A phenylalanine in a surface loop is the landmark of this site, with a tyrosine and a tryptophan on neighbouring loops. The target is a glutathione peroxidase from a Bacteroidota bacterium, and the binder is a helical minibinder of 72 residues. Every structure and every effect on binding here is computed rather than measured.

Here is the target: MKILFIFLYLIFSINSLAQDPGEENSIYRFSVMDVQGNEFDFSCLEGEKILIVNTASKYMFTPQLNDLQELYERYKDRNFIIIAFPANDFFNREPKGNEKIAQRYYKKYKISFPIMSKISVKGDNIHPIYDFLTHKSKNGNIDAEVKWNFHKYLIDRNGYVFKSLNPGTKPFDPEIVEWIEEN

And here is the starting binder, our first parent sequence: MSEEQLRRLKNRLIEVMKKYLPEEQAEEVRRRFRSEPVDEVMKALNDSLDEDDEDIQRMWYEIDQVVIEELQ

We begin with V67I. The binder's Val67, on helix 4, rests against the target's Trp148. This mutant is predicted to bind far worse than the parent sequence. It has no reliably modelled position on the target, so we have no new contacts to read. Perhaps the extra bulk on a stiff, branched side chain fits poorly, but that is a guess.

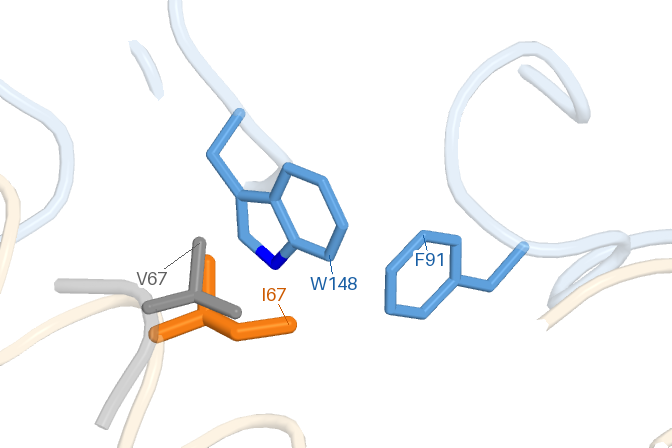
V67I beside the target's Phe91 and Trp148, with the old side chain in gray, the new one in orange and target residues in blue. These views use one predicted model apiece and draw its polar contacts as dashes; the text counts only contacts that most of the models share.

Over on helix 3, the binder's Met42 lies against the target's Phe91, and the substitution is M42I. We expect a weaker binder. Isoleucine still touches Phe91, and helix 4 picks up contacts with the target's Met60 and Phe61, but the binder's Asn46 loses its hydrogen bonds to the target's Lys58 and Tyr59. Replacing a flexible chain with a branched one may shift how the helix sits.

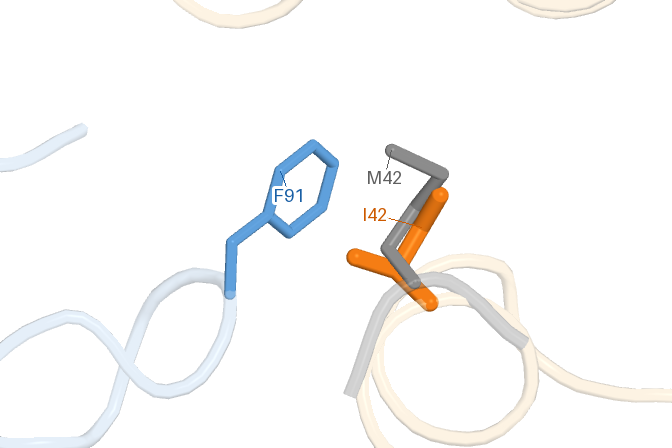
M42I with the target's Phe91.

Now take Asn46 itself, with N46T. This asparagine packs against and hydrogen bonds to the target's Lys58 and Tyr59, and also bonds to the backbone of Phe91 and Asn92. The mutant is predicted to bind better, and becomes the parent sequence. Threonine bonds to Lys58 and Tyr59 through its own backbone, keeps the bond to the Phe91 backbone, and nestles against Lys58, Tyr59 and Asn92. The binder's Lys43 now reaches Phe91, while its Leu49 meets Tyr59 with both packing and a backbone hydrogen bond. A compact polar residue probably lets the helix settle closer to both loops.

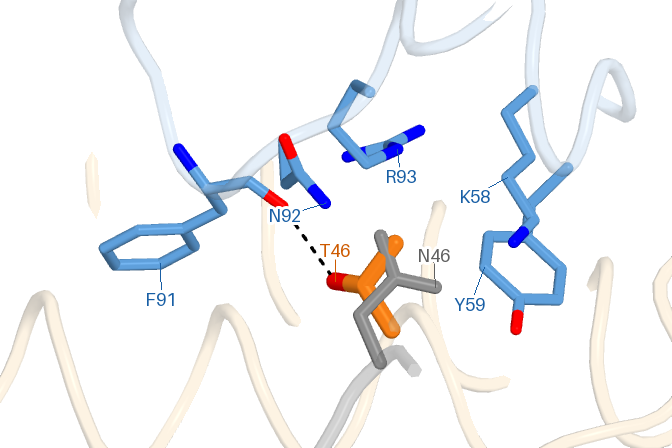
N46T among the target's Lys58, Tyr59, Phe91, Asn92 and Arg93.

With Thr46 in place, M42Y puts an aromatic ring where methionine meets the target's Phe91. The prediction is for much worse binding. Tyrosine does touch Phe91, but the binder's Lys43 no longer does, and Thr46 loses both its bond to the Phe91 backbone and its contact with Asn92. The ring seems to prop the helix away from this loop.

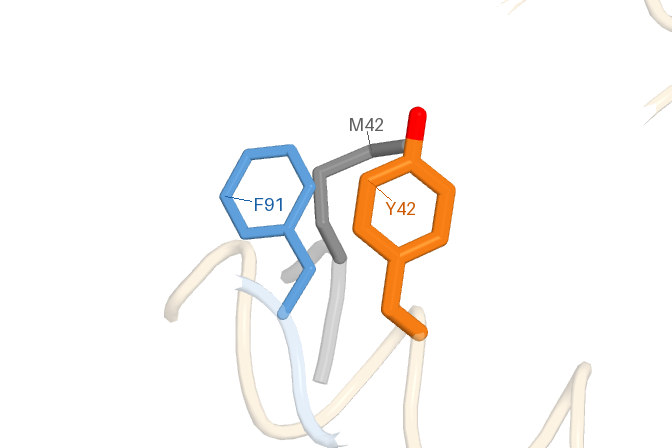
M42Y and the target's Phe91.

The binder's Glu51 sits in the loop between helices 3 and 4, where it leans on the target's Lys58 and Tyr59 and forms a salt bridge with Arg104. E51K reverses its charge. This one is expected to be a weaker binder. Lysine retains only the Tyr59 contact, and losses spread elsewhere, including the hydrogen bond from the binder's Asp64 to the target's Trp148. A positive charge is probably unwelcome beside Lys58 and Arg104.

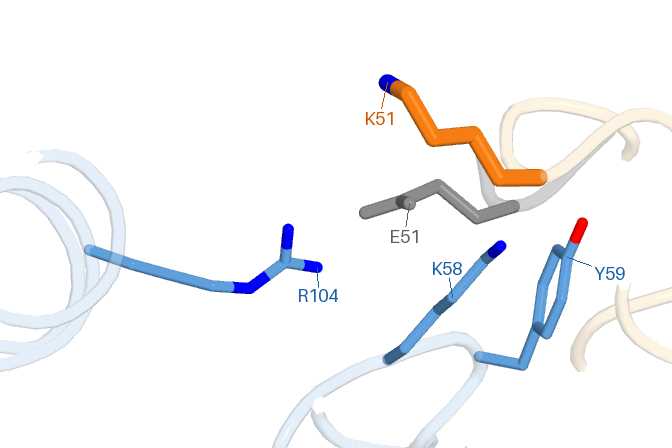
E51K near the target's Lys58, Tyr59 and Arg104.

E51D keeps the negative charge but shortens the side chain that reaches Lys58, Tyr59 and Arg104 on the target. The mutant is predicted to bind worse. Aspartate forms a salt bridge with Lys58, giving up Arg104 and Tyr59. So reach appears to matter as well as charge.

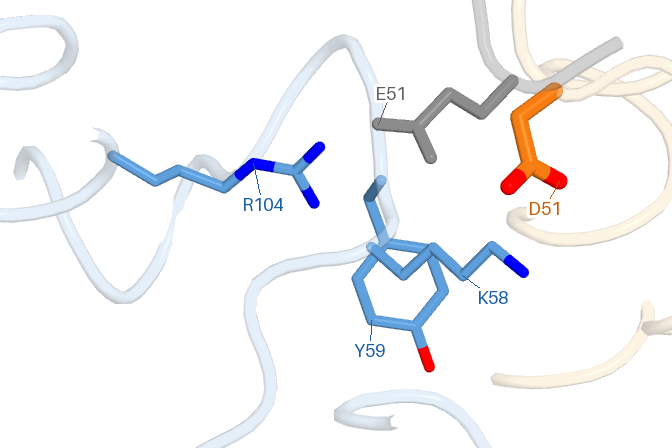
E51D with the target's Lys58, Tyr59 and Arg104.

What about E51A, which trims the same glutamate, Arg104's partner, to a methyl group? Binding is predicted to be worse than for the parent sequence. Alanine still touches the target's Lys58 and Tyr59, but cannot make a salt bridge, and the binder's Lys43 and Gln57 slip off the target's Phe91 and Phe61, respectively. Packing alone does not seem enough here, and Glu51 stays.

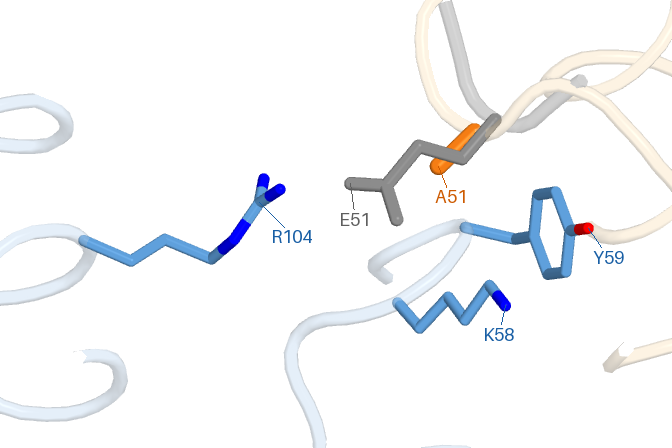
E51A alongside the target's Lys58, Tyr59 and Arg104.

We return to the binder's Val67, against the target's Trp148, for V67M. This mutant is expected to be a stronger binder, and we carry it forward as the parent sequence. Methionine keeps Trp148 and extends to Phe91. A long, unbranched, nonpolar chain can plausibly bend to fit between both rings, as valine and isoleucine cannot.

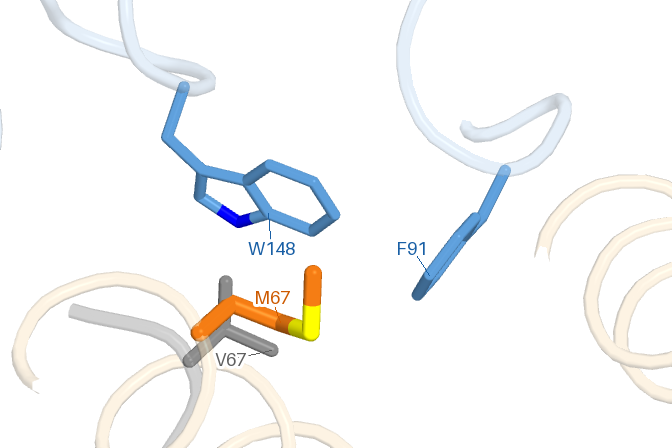
V67M with the target's Phe91 and Trp148.

L13F takes us to helix 1, where the binder's Leu13 has no consistent contact with the target. The mutant is predicted to bind about as well as the parent sequence. The new ring reaches the target's Phe91, but the binder's Met67 loses its hold on that residue. One contact apparently just replaces another, and we keep leucine.

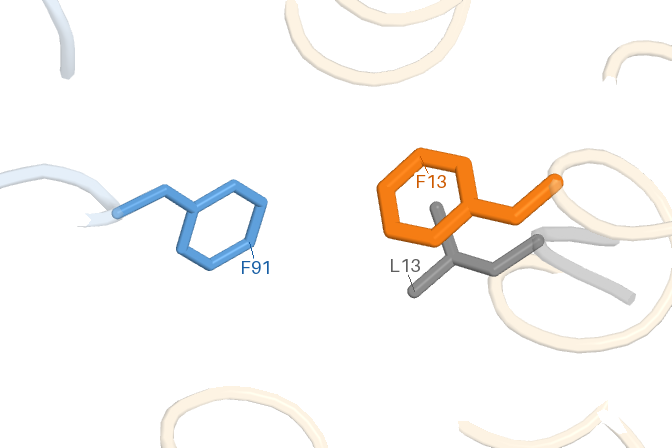
L13F and the target's Phe91.

Next is T46M. The binder's Thr46 is tucked against the target's Lys58, Tyr59, Phe91 and Asn92, with hydrogen bonds to both loops. We expect a far weaker binder. Methionine touches Lys58, Tyr59 and Arg93 and keeps the backbone bond to Tyr59, but the bonds to Lys58 and Phe91 disappear. New contacts elsewhere with Phe91 and Asn92 do not compensate. This spot likely needs something small that can hydrogen bond.

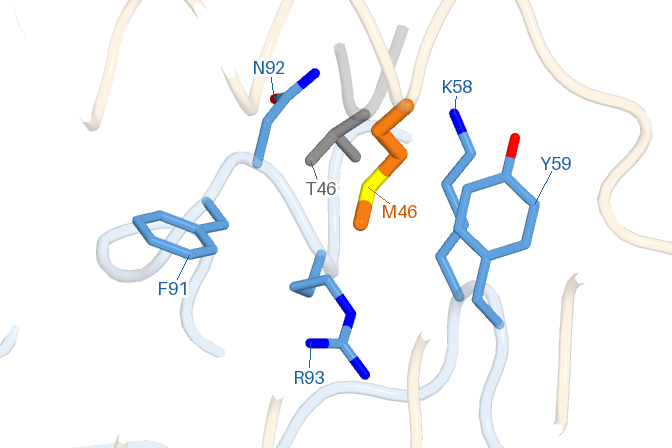
T46M among the target's Lys58, Tyr59, Phe91, Asn92 and Arg93.

M42W brings the largest side chain to the place where the binder's Met42 meets the target's Phe91. The mutant is predicted to bind much worse. Tryptophan touches Phe91, as do the binder's Leu13 and Ile63 now, but Lys43 lets go of it. Thr46 gains a hydrogen bond to the target's Asn92 while losing its packing on Lys58 and its bond to the Phe91 backbone. As with tyrosine, bulk seems to unseat the neighbours.

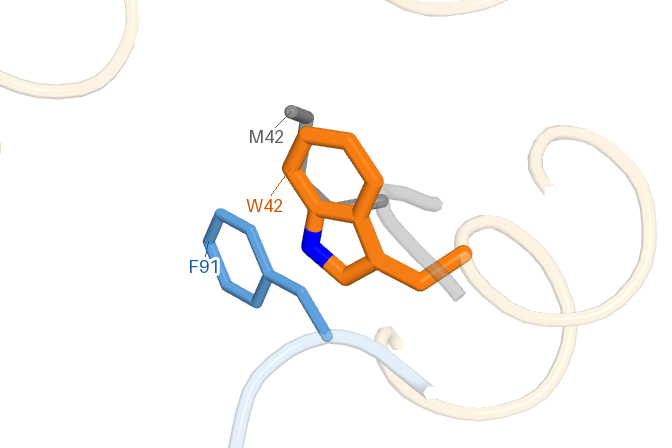
M42W next to the target's Phe91.

The binder's Met67 spans the target's Phe91 and Trp148, and M67Q swaps it for a polar residue of similar length. Predicted binding is far worse. Yet glutamine touches both rings, and the binder's Val38 even gains contact with Phe91, so the pattern of contacts does not explain the result. The likely cost is burying an amide between aromatic surfaces that repay little of its lost hydration.

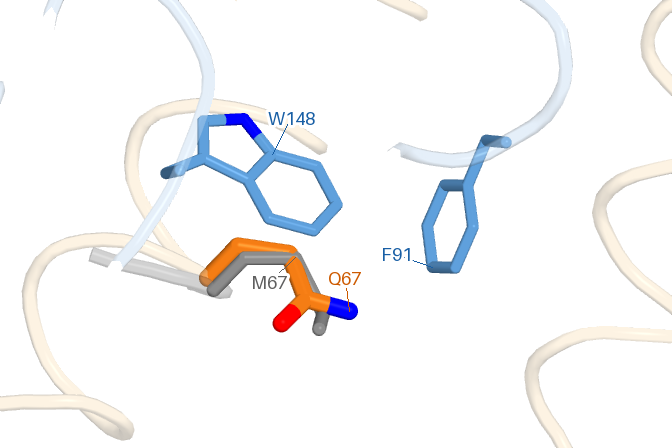
M67Q with the target's Phe91 and Trp148.

Also on helix 4, the binder's Trp60 lies across the target's Tyr59, Phe91 and Arg93. The substitution is W60I, and the mutant is expected to be a much weaker binder. Isoleucine holds Tyr59 and Arg93 but misses Phe91. Although other contacts appear, the binder's Thr46 loses its hydrogen bonds to Lys58 and the Phe91 backbone. The broad indole probably bridges the two loops and steadies the geometry around it.

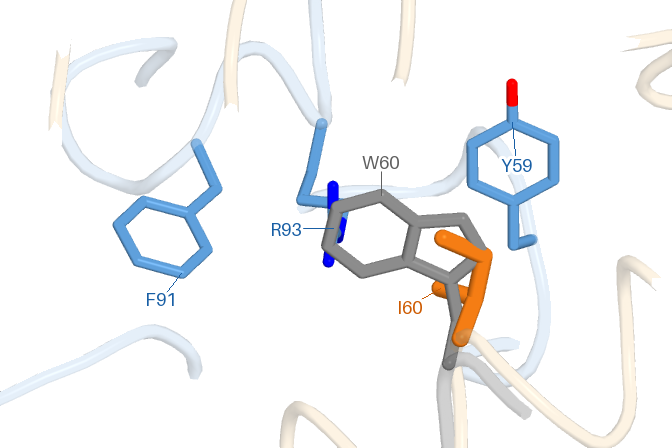
W60I among the target's Tyr59, Phe91 and Arg93.

E51D now comes up in the parent sequence that carries Met67, where Glu51 still contacts the target's Lys58 and Tyr59 and pairs with Arg104. Again the mutant is predicted to bind worse. Aspartate turns to Lys58 and loses the other partners, just as before, which supports the idea that it is too short.

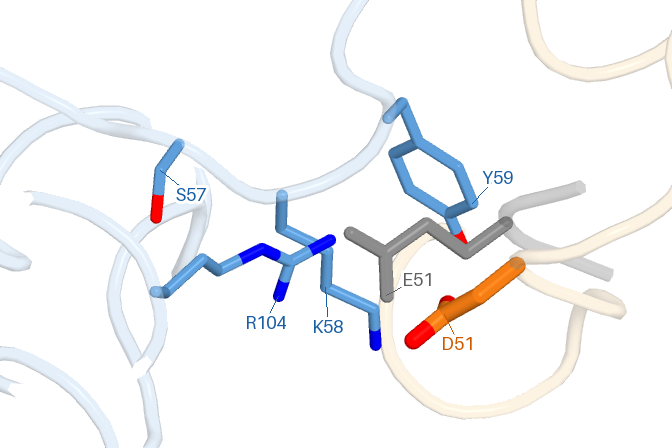
E51D near the target's Ser57, Lys58, Tyr59 and Arg104.

On helix 3, the binder's Lys43 lies along the target's Phe91 and Asn92, and K43F makes it aromatic. A far weaker binder is expected. Phenylalanine keeps both contacts, while the binder's Asp47 gains a hydrogen bond to Asn92 and its Ile63 reaches Phe91, so contacts offer no explanation. Possibly the target's nearby Asp89 and asparagines favor a flexible, positively charged neighbour.

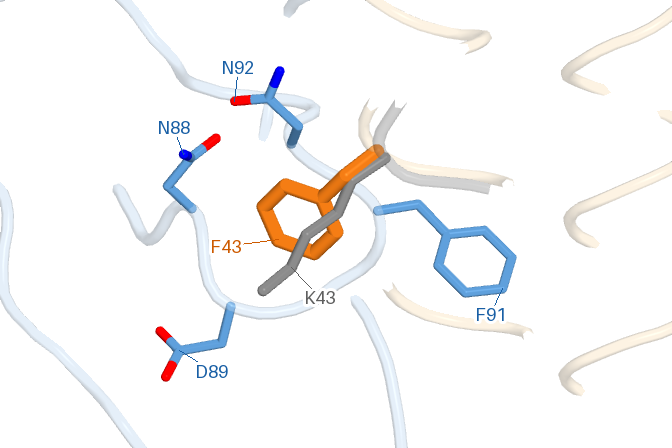
K43F beside the target's Asn88, Asp89, Phe91 and Asn92.

V38I adds a carbon to the binder's Val38, which only grazes the target's Phe91 from helix 3. Predicted binding is essentially unchanged. Isoleucine makes firmer contact with the ring, but extra packing at this edge apparently adds little, and valine stays.

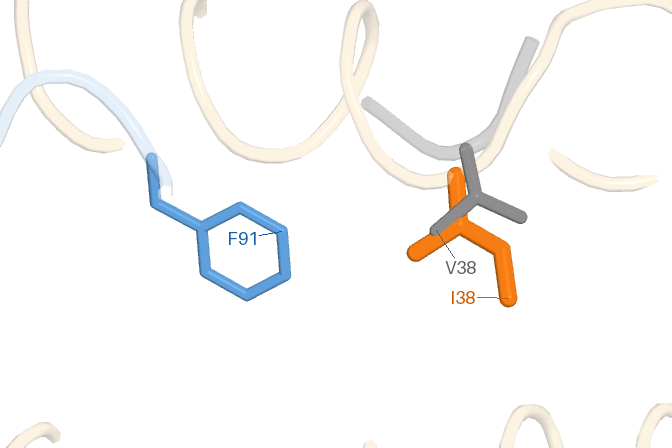
V38I with the target's Phe91.

The best design overall therefore carries N46T and V67M. Its interface is modelled with confidence, and it is predicted to bind far better than the starting design.

Here is its sequence: MSEEQLRRLKNRLIEVMKKYLPEEQAEEVRRRFRSEPVDEVMKALTDSLDEDDEDIQRMWYEIDQVMIEELQ

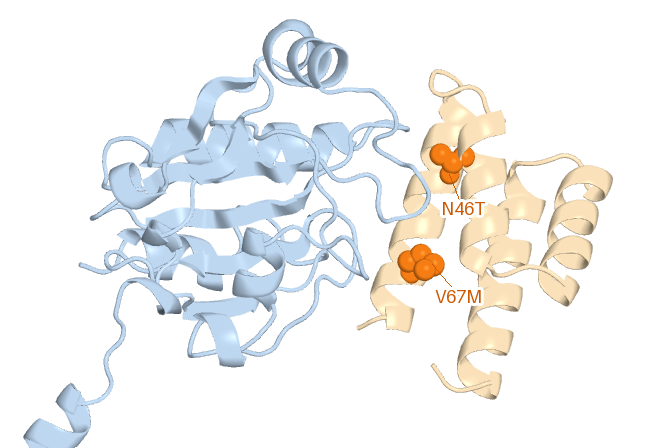
The whole final complex, with the target in pale blue, the binder in pale orange and the side chains that differ from the start as orange spheres.

So what does this target want? The predictions favor a binder that surrounds the target's Phe91 while staying close to the loop bearing Lys58 and Tyr59. On the binder, that means a small hydrogen-bonding residue at 46, with threonine the best of those tried, and a broad tryptophan at 60 spanning Tyr59, Phe91 and Arg93. It means flexible, nonpolar methionines at 42 and 67, the latter reaching both Phe91 and Trp148. Position 51 does best with glutamate, negative and long enough to pair with Arg104, and position 43 with lysine rather than phenylalanine. The binder's Leu49 and Ile56 on Tyr59, and its Asp64 on Arg93 and Trp148, support the modelled interface, though none was varied.

The predictions argue against rings at 42 and 43, isoleucine at 42, 60 or 67, a long nonpolar chain at 46, a polar amide at 67, and shortening the side chain at 51 or removing or reversing its charge. Extra contact with Phe91 from positions 13 and 38 brings no predicted gain. Touching that ring is easy, and what the predictions favor is doing so with suitable chemistry while leaving the neighbouring hydrogen bonds intact.